Mutating a minibinder against RimM

The target is the PRC barrel domain of ribosome maturation factor RimM from Solibacter usitatus.

Target sequence: EGEYFESDLIGCEVVDRQSGQSLGKVSAWDDGGGSGLLVVGDLLIPFARAICVEINPAAKRITVELPEGL

Starting binder sequence: GPPMSKEELASVLTIVRRAIRYLRKSKSKTLTVIVPVKSDDPAEVEAPGYNITVRRDKKHRALIYRITKLSAEELAAEQQ

Predicted complex (target, then binder):
């Protein structure tokens, strides 16, 4: 909770909580006029608590809960 | 379920529009964007130059948009 700098998020490994699988690293941030969008390969993930369930910039890791079949 | 409210639809369109903007600048042909929603109805979105499909994941209460740049052949057909 609270604010995160873009530089803190870029390079974080994005891991699916359910499978433990890495989806890749955040390569970019798009400030979409709200929470923003994390760019991970060909996947755009809203930076929102419903999806980003753990955000650990010190460990360069963001844990997400994502729909299946992506 | 209930139809999507105007406010939720505007939020969805904002996110999808940002995804299209990013894809246009990208070398990738396709992007997938996940949009949290409360509504049961998928919001179909159309944008010239792109094929956009949507599916709803009820478990995660999200819409999943797959946005694909049209090929040269598809672009020609769209402009007729």
């Amino acid at each position: 909770e609270g604010e995160y700098f873009e530089s803190d998020l870029i390079g974080c490994e994005v891991v699916d909580r359910q499978s433990g699988q890495s989806l890749g690293k955040v390569s970019a941030w798009d400030d979409g006029g709200g929470s923003g969008l994390l760019v991970v390969g060909d996947l755009l993930i809203p930076f929102a608590r419903a999806i980003c369930v753990e955000i650990n910039p010190a460990a360069k890791r963001i844990t997400v809960e994502l729909p299946e079949g992506l | 379920g209930p139809p999507m409210s105007k406010e939720e639809l505007a939020s969805v369109l904002t996110i999808v529009r940002r995804a299209i903007r990013y894809l246009r600048k990208s070398k990738s042909k396709t992007l997938t964007v996940i949009v949290p929603v409360k509504s049961d109805d998928p919001a179909e979105v159309e944008a010239p130059g792109y094929n956009i499909t949507v599916r709803r994941d009820k478990k995660h209460r999200a819409l999943i948009y797959r946005i694909t740049k049209l090929s040269a052949e598809e672009l020609a057909a769209e402009q007729q």

All structures and binding effects here are predicted by computation, not measured in a laboratory.

Which is predicted to bind more tightly, the Val33Ile variant or the starting design? The starting design, which remains the incumbent. Val33, on the binder's first strand, rests against target Leu44. Isoleucine also reaches target Pro46, but binder Pro36 loses its contact there, so the extra bulk may displace a neighbour.

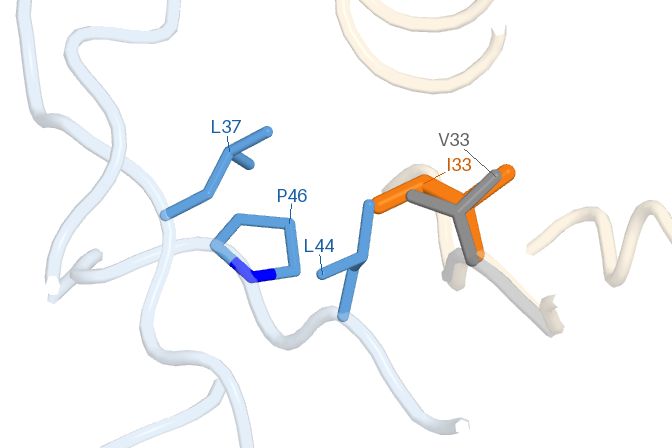
Val33Ile near target Leu44 and Pro46, with the old side chain gray, the new one orange and target residues blue. Only one of the repeated predictions is pictured each time, with dashes for its possible hydrogen bonds; the description keeps to bonds found in a majority of the models.

Does Asp57Thr weaken predicted binding? Yes. Both side chains on the binder's second strand touch target Pro67. Binder Arg18 gains contacts, but binder Arg55 loses its hydrogen bond to the backbone of target Glu68, which may matter more.

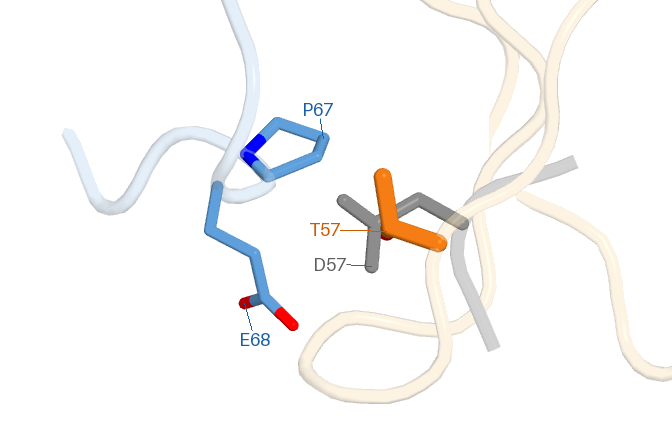
Asp57Thr beside target Pro67 and Glu68.

Is His60Phe expected to raise or lower affinity? Neither, so histidine stays. This binder loop residue lies against target Leu66 and Pro67. Phenylalanine gives up a hydrogen bond to the Leu66 backbone and adds packing against target Glu65, apparently an even trade.

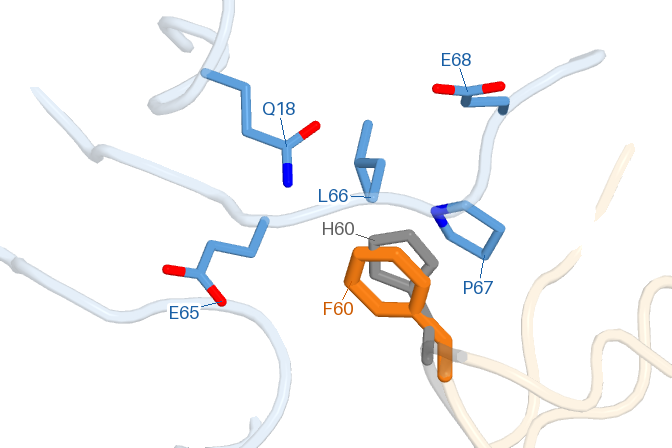
His60Phe with target Glu65, Leu66 and Pro67.

Which has the tighter modelled binding, Ile34Met/Ile64Tyr or the incumbent? The incumbent. On the binder's first strand, Met34 keeps the backbone hydrogen bond to target Leu44 but exchanges target Leu43 and Pro67 for Ile51. On the third strand, Tyr64 leaves target Pro67 and Leu70 for Leu43. Poorer hydrophobic cover around Pro67 is a plausible cause, though neither mutation is isolated.

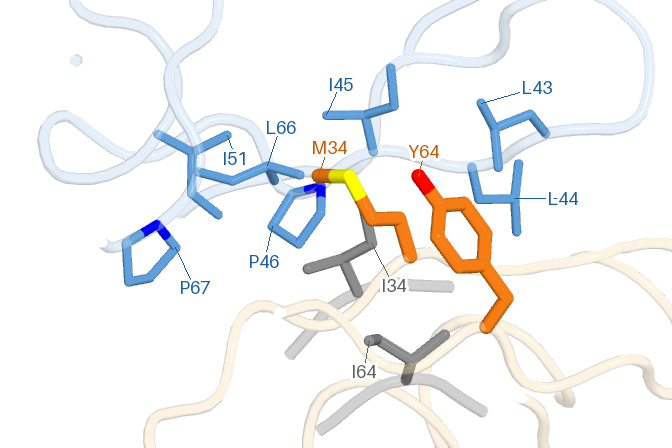
Ile34Met/Ile64Tyr among target Leu43, Ile51, Leu66 and Pro67.

Is Tyr22Val/Ile34Trp predicted to make the binder weaker? Yes, far weaker. In the incumbent, Tyr22 on the first helix touches target Val39, while Ile34 nestles among target Leu43, Leu66 and Pro67. The variant cannot be placed reliably on the target. Valine may be too short, tryptophan too bulky, or both.

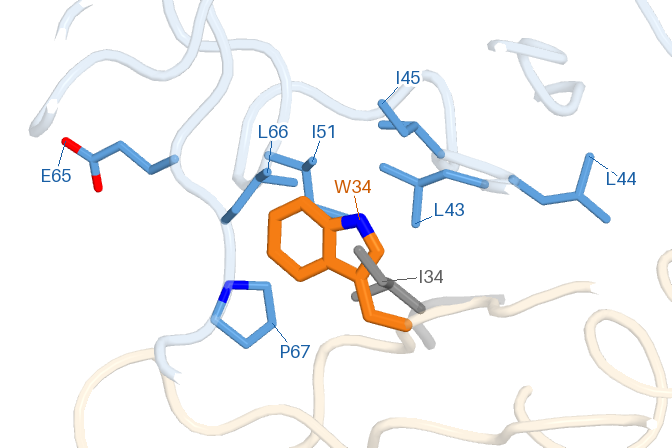
Ile34Trp with target Leu43, Leu66 and Pro67.

Should Tyr22Arg enhance or reduce computed affinity? It enhances it, and this variant becomes the incumbent. Arginine preserves the contact with target Val39 and adds a salt bridge to target Asp30, so a long side chain with a positive tip seems to suit both neighbours. Binder His60 also gains a hydrogen bond to target Gln18.

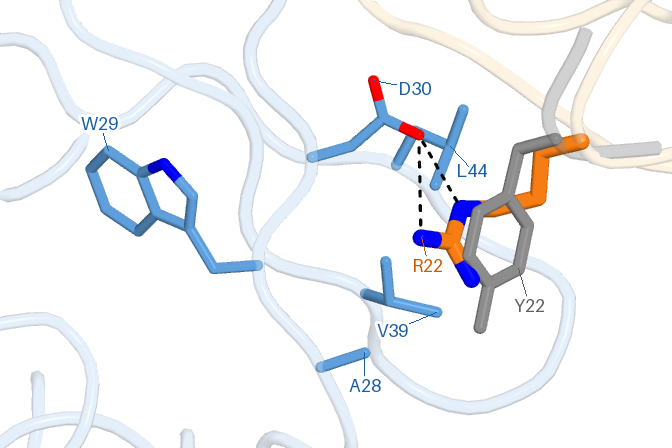
Tyr22Arg beside target Asp30 and Val39.

Between Arg22Pro/Val33Ala and the incumbent, which is expected to hold the target better? The incumbent, by a wide margin. The new residues still touch target Val39 and Leu44 respectively, but position 22 loses its salt bridge to target Asp30. Proline may also distort the helix, and alanine offers less hydrophobic surface; their shares cannot be separated.

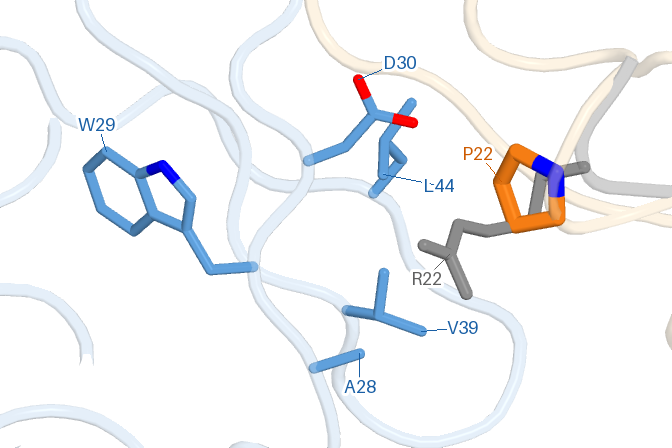
Arg22Pro near target Asp30 and Val39.

Does Asn51Arg loosen modelled binding? Yes, greatly. Asn51, on the binder's second strand, has no consistent contact with the target, and the variant yields no trustworthy complex. The contacts do not explain this result.

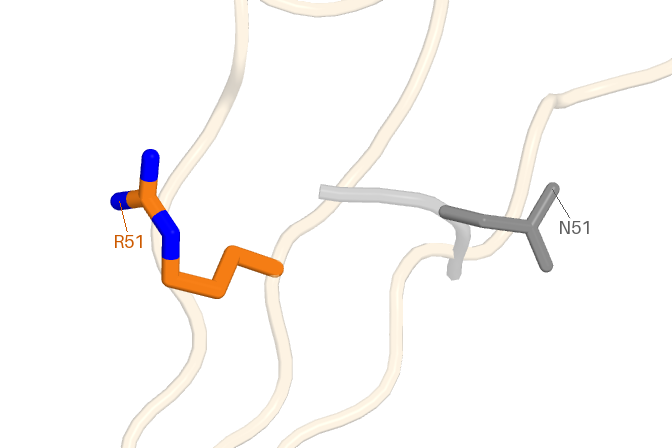
Asn51Arg laid onto the earlier design's pose, with no target residue close enough to draw.

Is Ile34Met/Asp57Asn expected to improve or reduce affinity? To reduce it sharply. In the incumbent, Ile34 meets target Leu43, Leu66 and Leu70, and Asp57 meets target Pro67. The variant's placement is too uncertain to read new contacts. Flexible methionine may fit less well than branched isoleucine, but asparagine could also contribute.

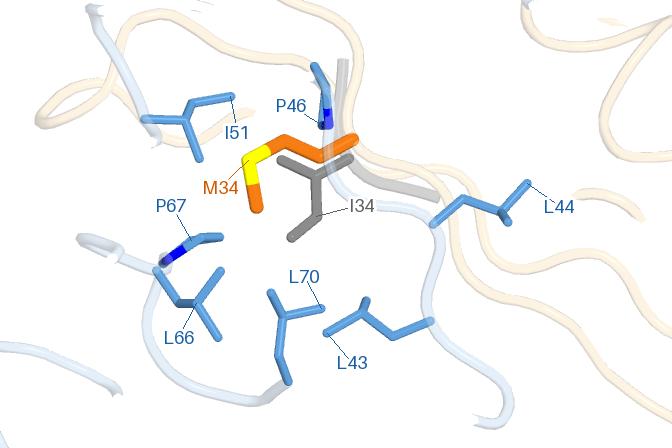
Ile34Met among target Leu43, Leu66 and Leu70.

Which is computed to bind more tightly, Thr14Ser/Ile34Phe or the incumbent? The incumbent, by far. Thr14, on the binder's first helix, only grazes target Gly32 and Gly33, whereas Ile34 sits among the target's leucines. No dependable binding arrangement emerges for the variant. Crowding by the aromatic ring is a reasonable suspicion, though the pair cannot establish it.

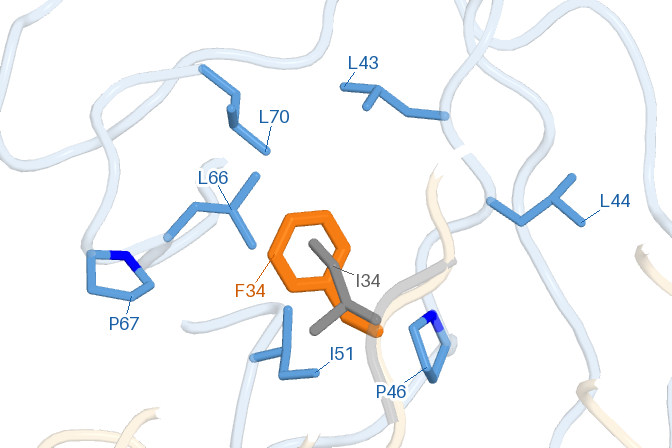
Ile34Phe with target Leu43, Leu66 and Leu70.

Does His60Phe, now alongside Arg22, weaken predicted binding? No, it strengthens it and is carried forward. Histidine's hydrogen bonds to target Gln18 and the Leu66 backbone disappear, while phenylalanine spreads across target Glu65, Leu66 and Pro67. Binder Ile15 also reaches target Gly32, and binder Ile34 leaves Leu66. The ring has the same partners as when this mutation was neutral, so its own contacts do not explain the difference; its value seems to depend on the surrounding design.

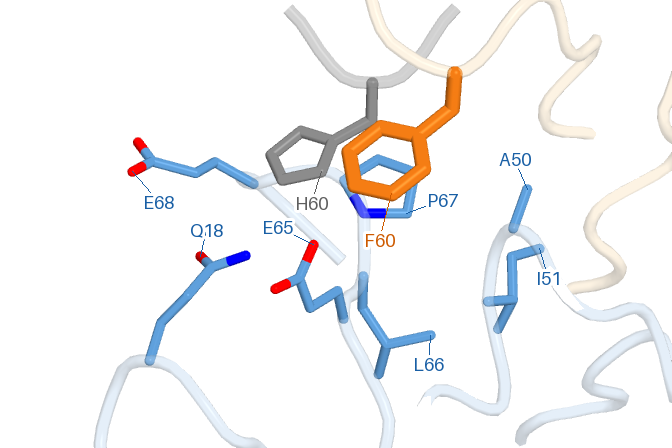
His60Phe near target Gln18, Glu65, Leu66 and Pro67.

Is Ala72Pro expected to help or hurt affinity? Neither, and the incumbent stays. Neither residue makes lasting contact with the target from the binder's second helix, which fits the lack of effect.

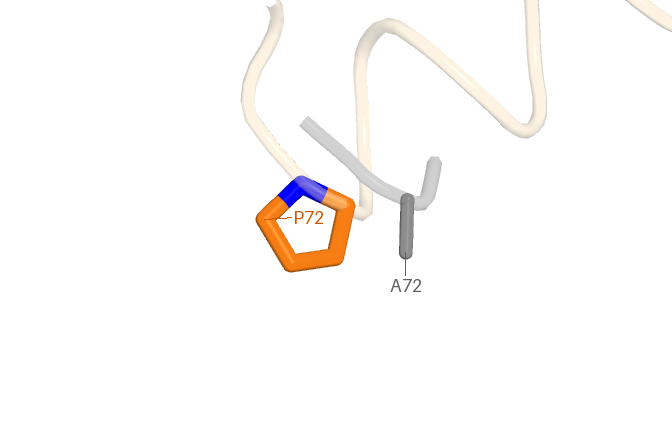
Ala72Pro, with no target residue near enough to show.

Which do the predictions make the tighter binder, Val33Tyr or the incumbent? The incumbent, by a large margin. Tyrosine retains target Leu44 and reaches target Leu37, but binder Ile34 loses target Leu43. As with isoleucine at position 33, a larger side chain appears to gain a contact at a neighbour's expense.

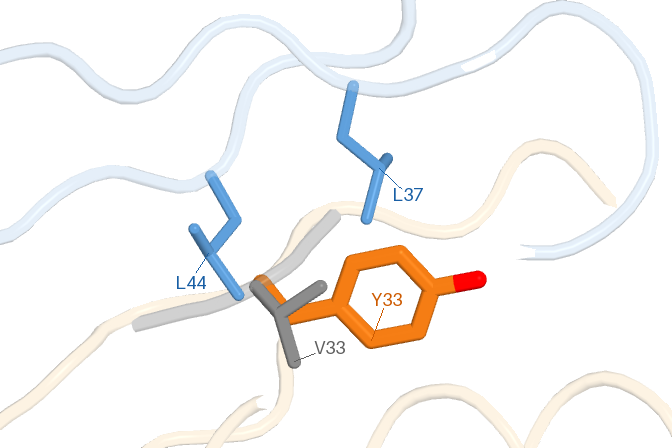
Val33Tyr against target Leu37 and Leu44.

Is Ser11Arg/Pro36Leu modelled as a weaker binder? No, a stronger one, and both mutations join the incumbent. On the first strand, Pro36 touches only target Pro46, while leucine also reaches target Ile51. On the first helix, Ser11 has no stable partner, and arginine merely brushes target Gly32. Added hydrophobic packing is a plausible explanation, but neither mutation is tested alone.

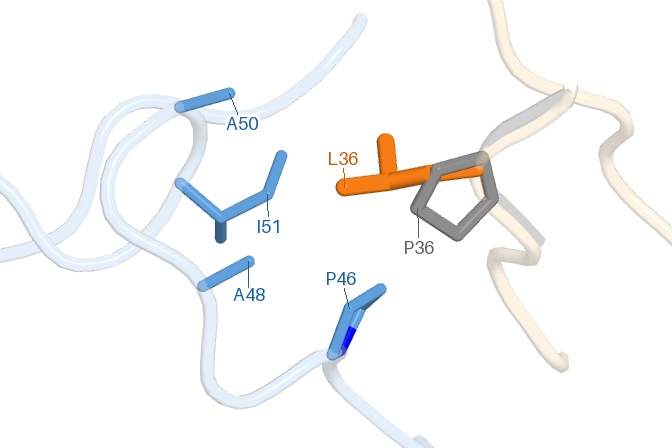
Pro36Leu beside target Pro46 and Ile51.

Is Ile34Asp expected to increase or decrease affinity? To decrease it severely. Binder Ile34 now contacts target Leu43, Pro46, Pro67 and Leu70, and with aspartate there is no convincing model of the complex. Burying a negative charge in this nonpolar patch is probably costly.

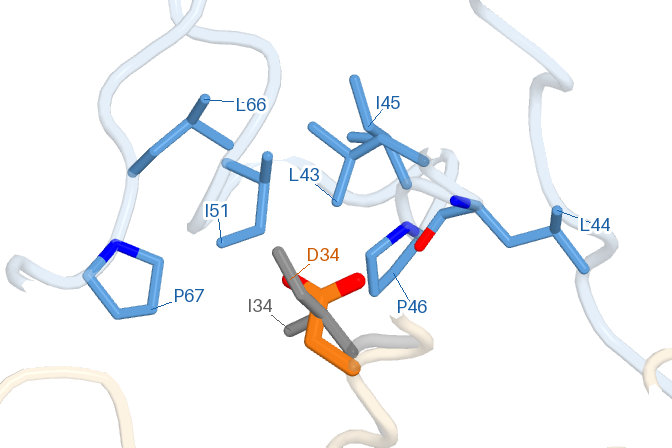
Ile34Asp laid onto the earlier design's pose, near target Leu43, Pro46 and Pro67.

Which is predicted to bind more tightly, Ser28Arg or the incumbent? They look equivalent, so serine stays. In this binder loop, serine hydrogen-bonds to target Asp42. Arginine instead bonds to the backbone of target Gly41 and leans on both residues. Binder Ile34 meanwhile loses target Leu43 and Pro67, perhaps cancelling any gain.

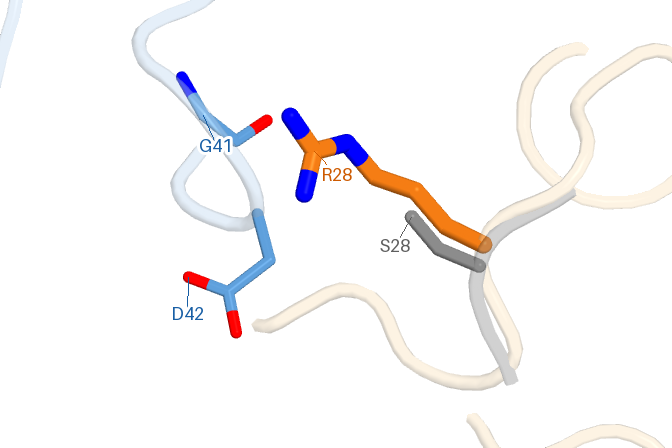
Ser28Arg with target Gly41 and Asp42.

The best design overall carries Ser11Arg/Tyr22Arg/Pro36Leu/His60Phe. Its interface is modelled with confidence, and it is predicted to bind far better than the starting design.

Final binder sequence: GPPMSKEELARVLTIVRRAIRRLRKSKSKTLTVIVLVKSDDPAEVEAPGYNITVRRDKKFRALIYRITKLSAEELAAEQQ

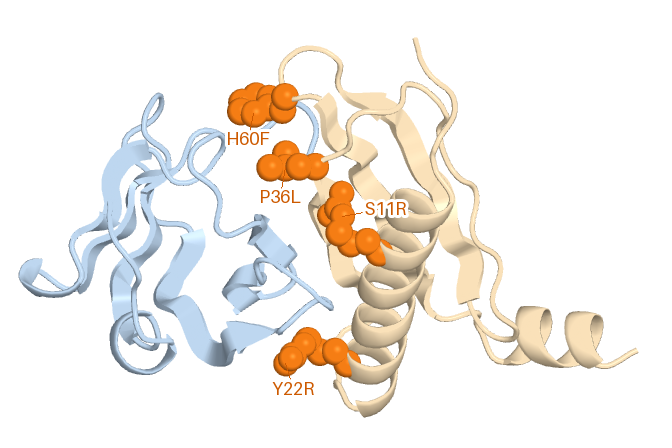
The whole final complex, with the target pale blue, the binder pale orange and side chains that differ from the start as orange spheres.

Against this target, the predictions favor a binder strand whose positions 32 and 34 pair with the backbone of target Asp42 and Leu44. That strand does best with compact valine at 33 and isoleucine at 34, the latter facing target Leu43, Pro46, Pro67 and Leu70. Binder Phe60 and Ile64 extend the hydrophobic cover around Pro67, although phenylalanine helps only once Arg22 is present. Leucine at 36, favored together with Arg11, covers target Pro46 and Ile51. On the binder's first helix, arginines at 18 and 22 complement the charge of target Asp30.

The predictions disfavor extra bulk at binder position 33, negative charge at 34, threonine at 57 and arginine at 51. Methionine or aromatics at 34, and proline or valine at 22, also fare poorly, though only paired mutations test them. Extra contacts alone are no guarantee of stronger predicted binding, so check what the neighbouring residues give up.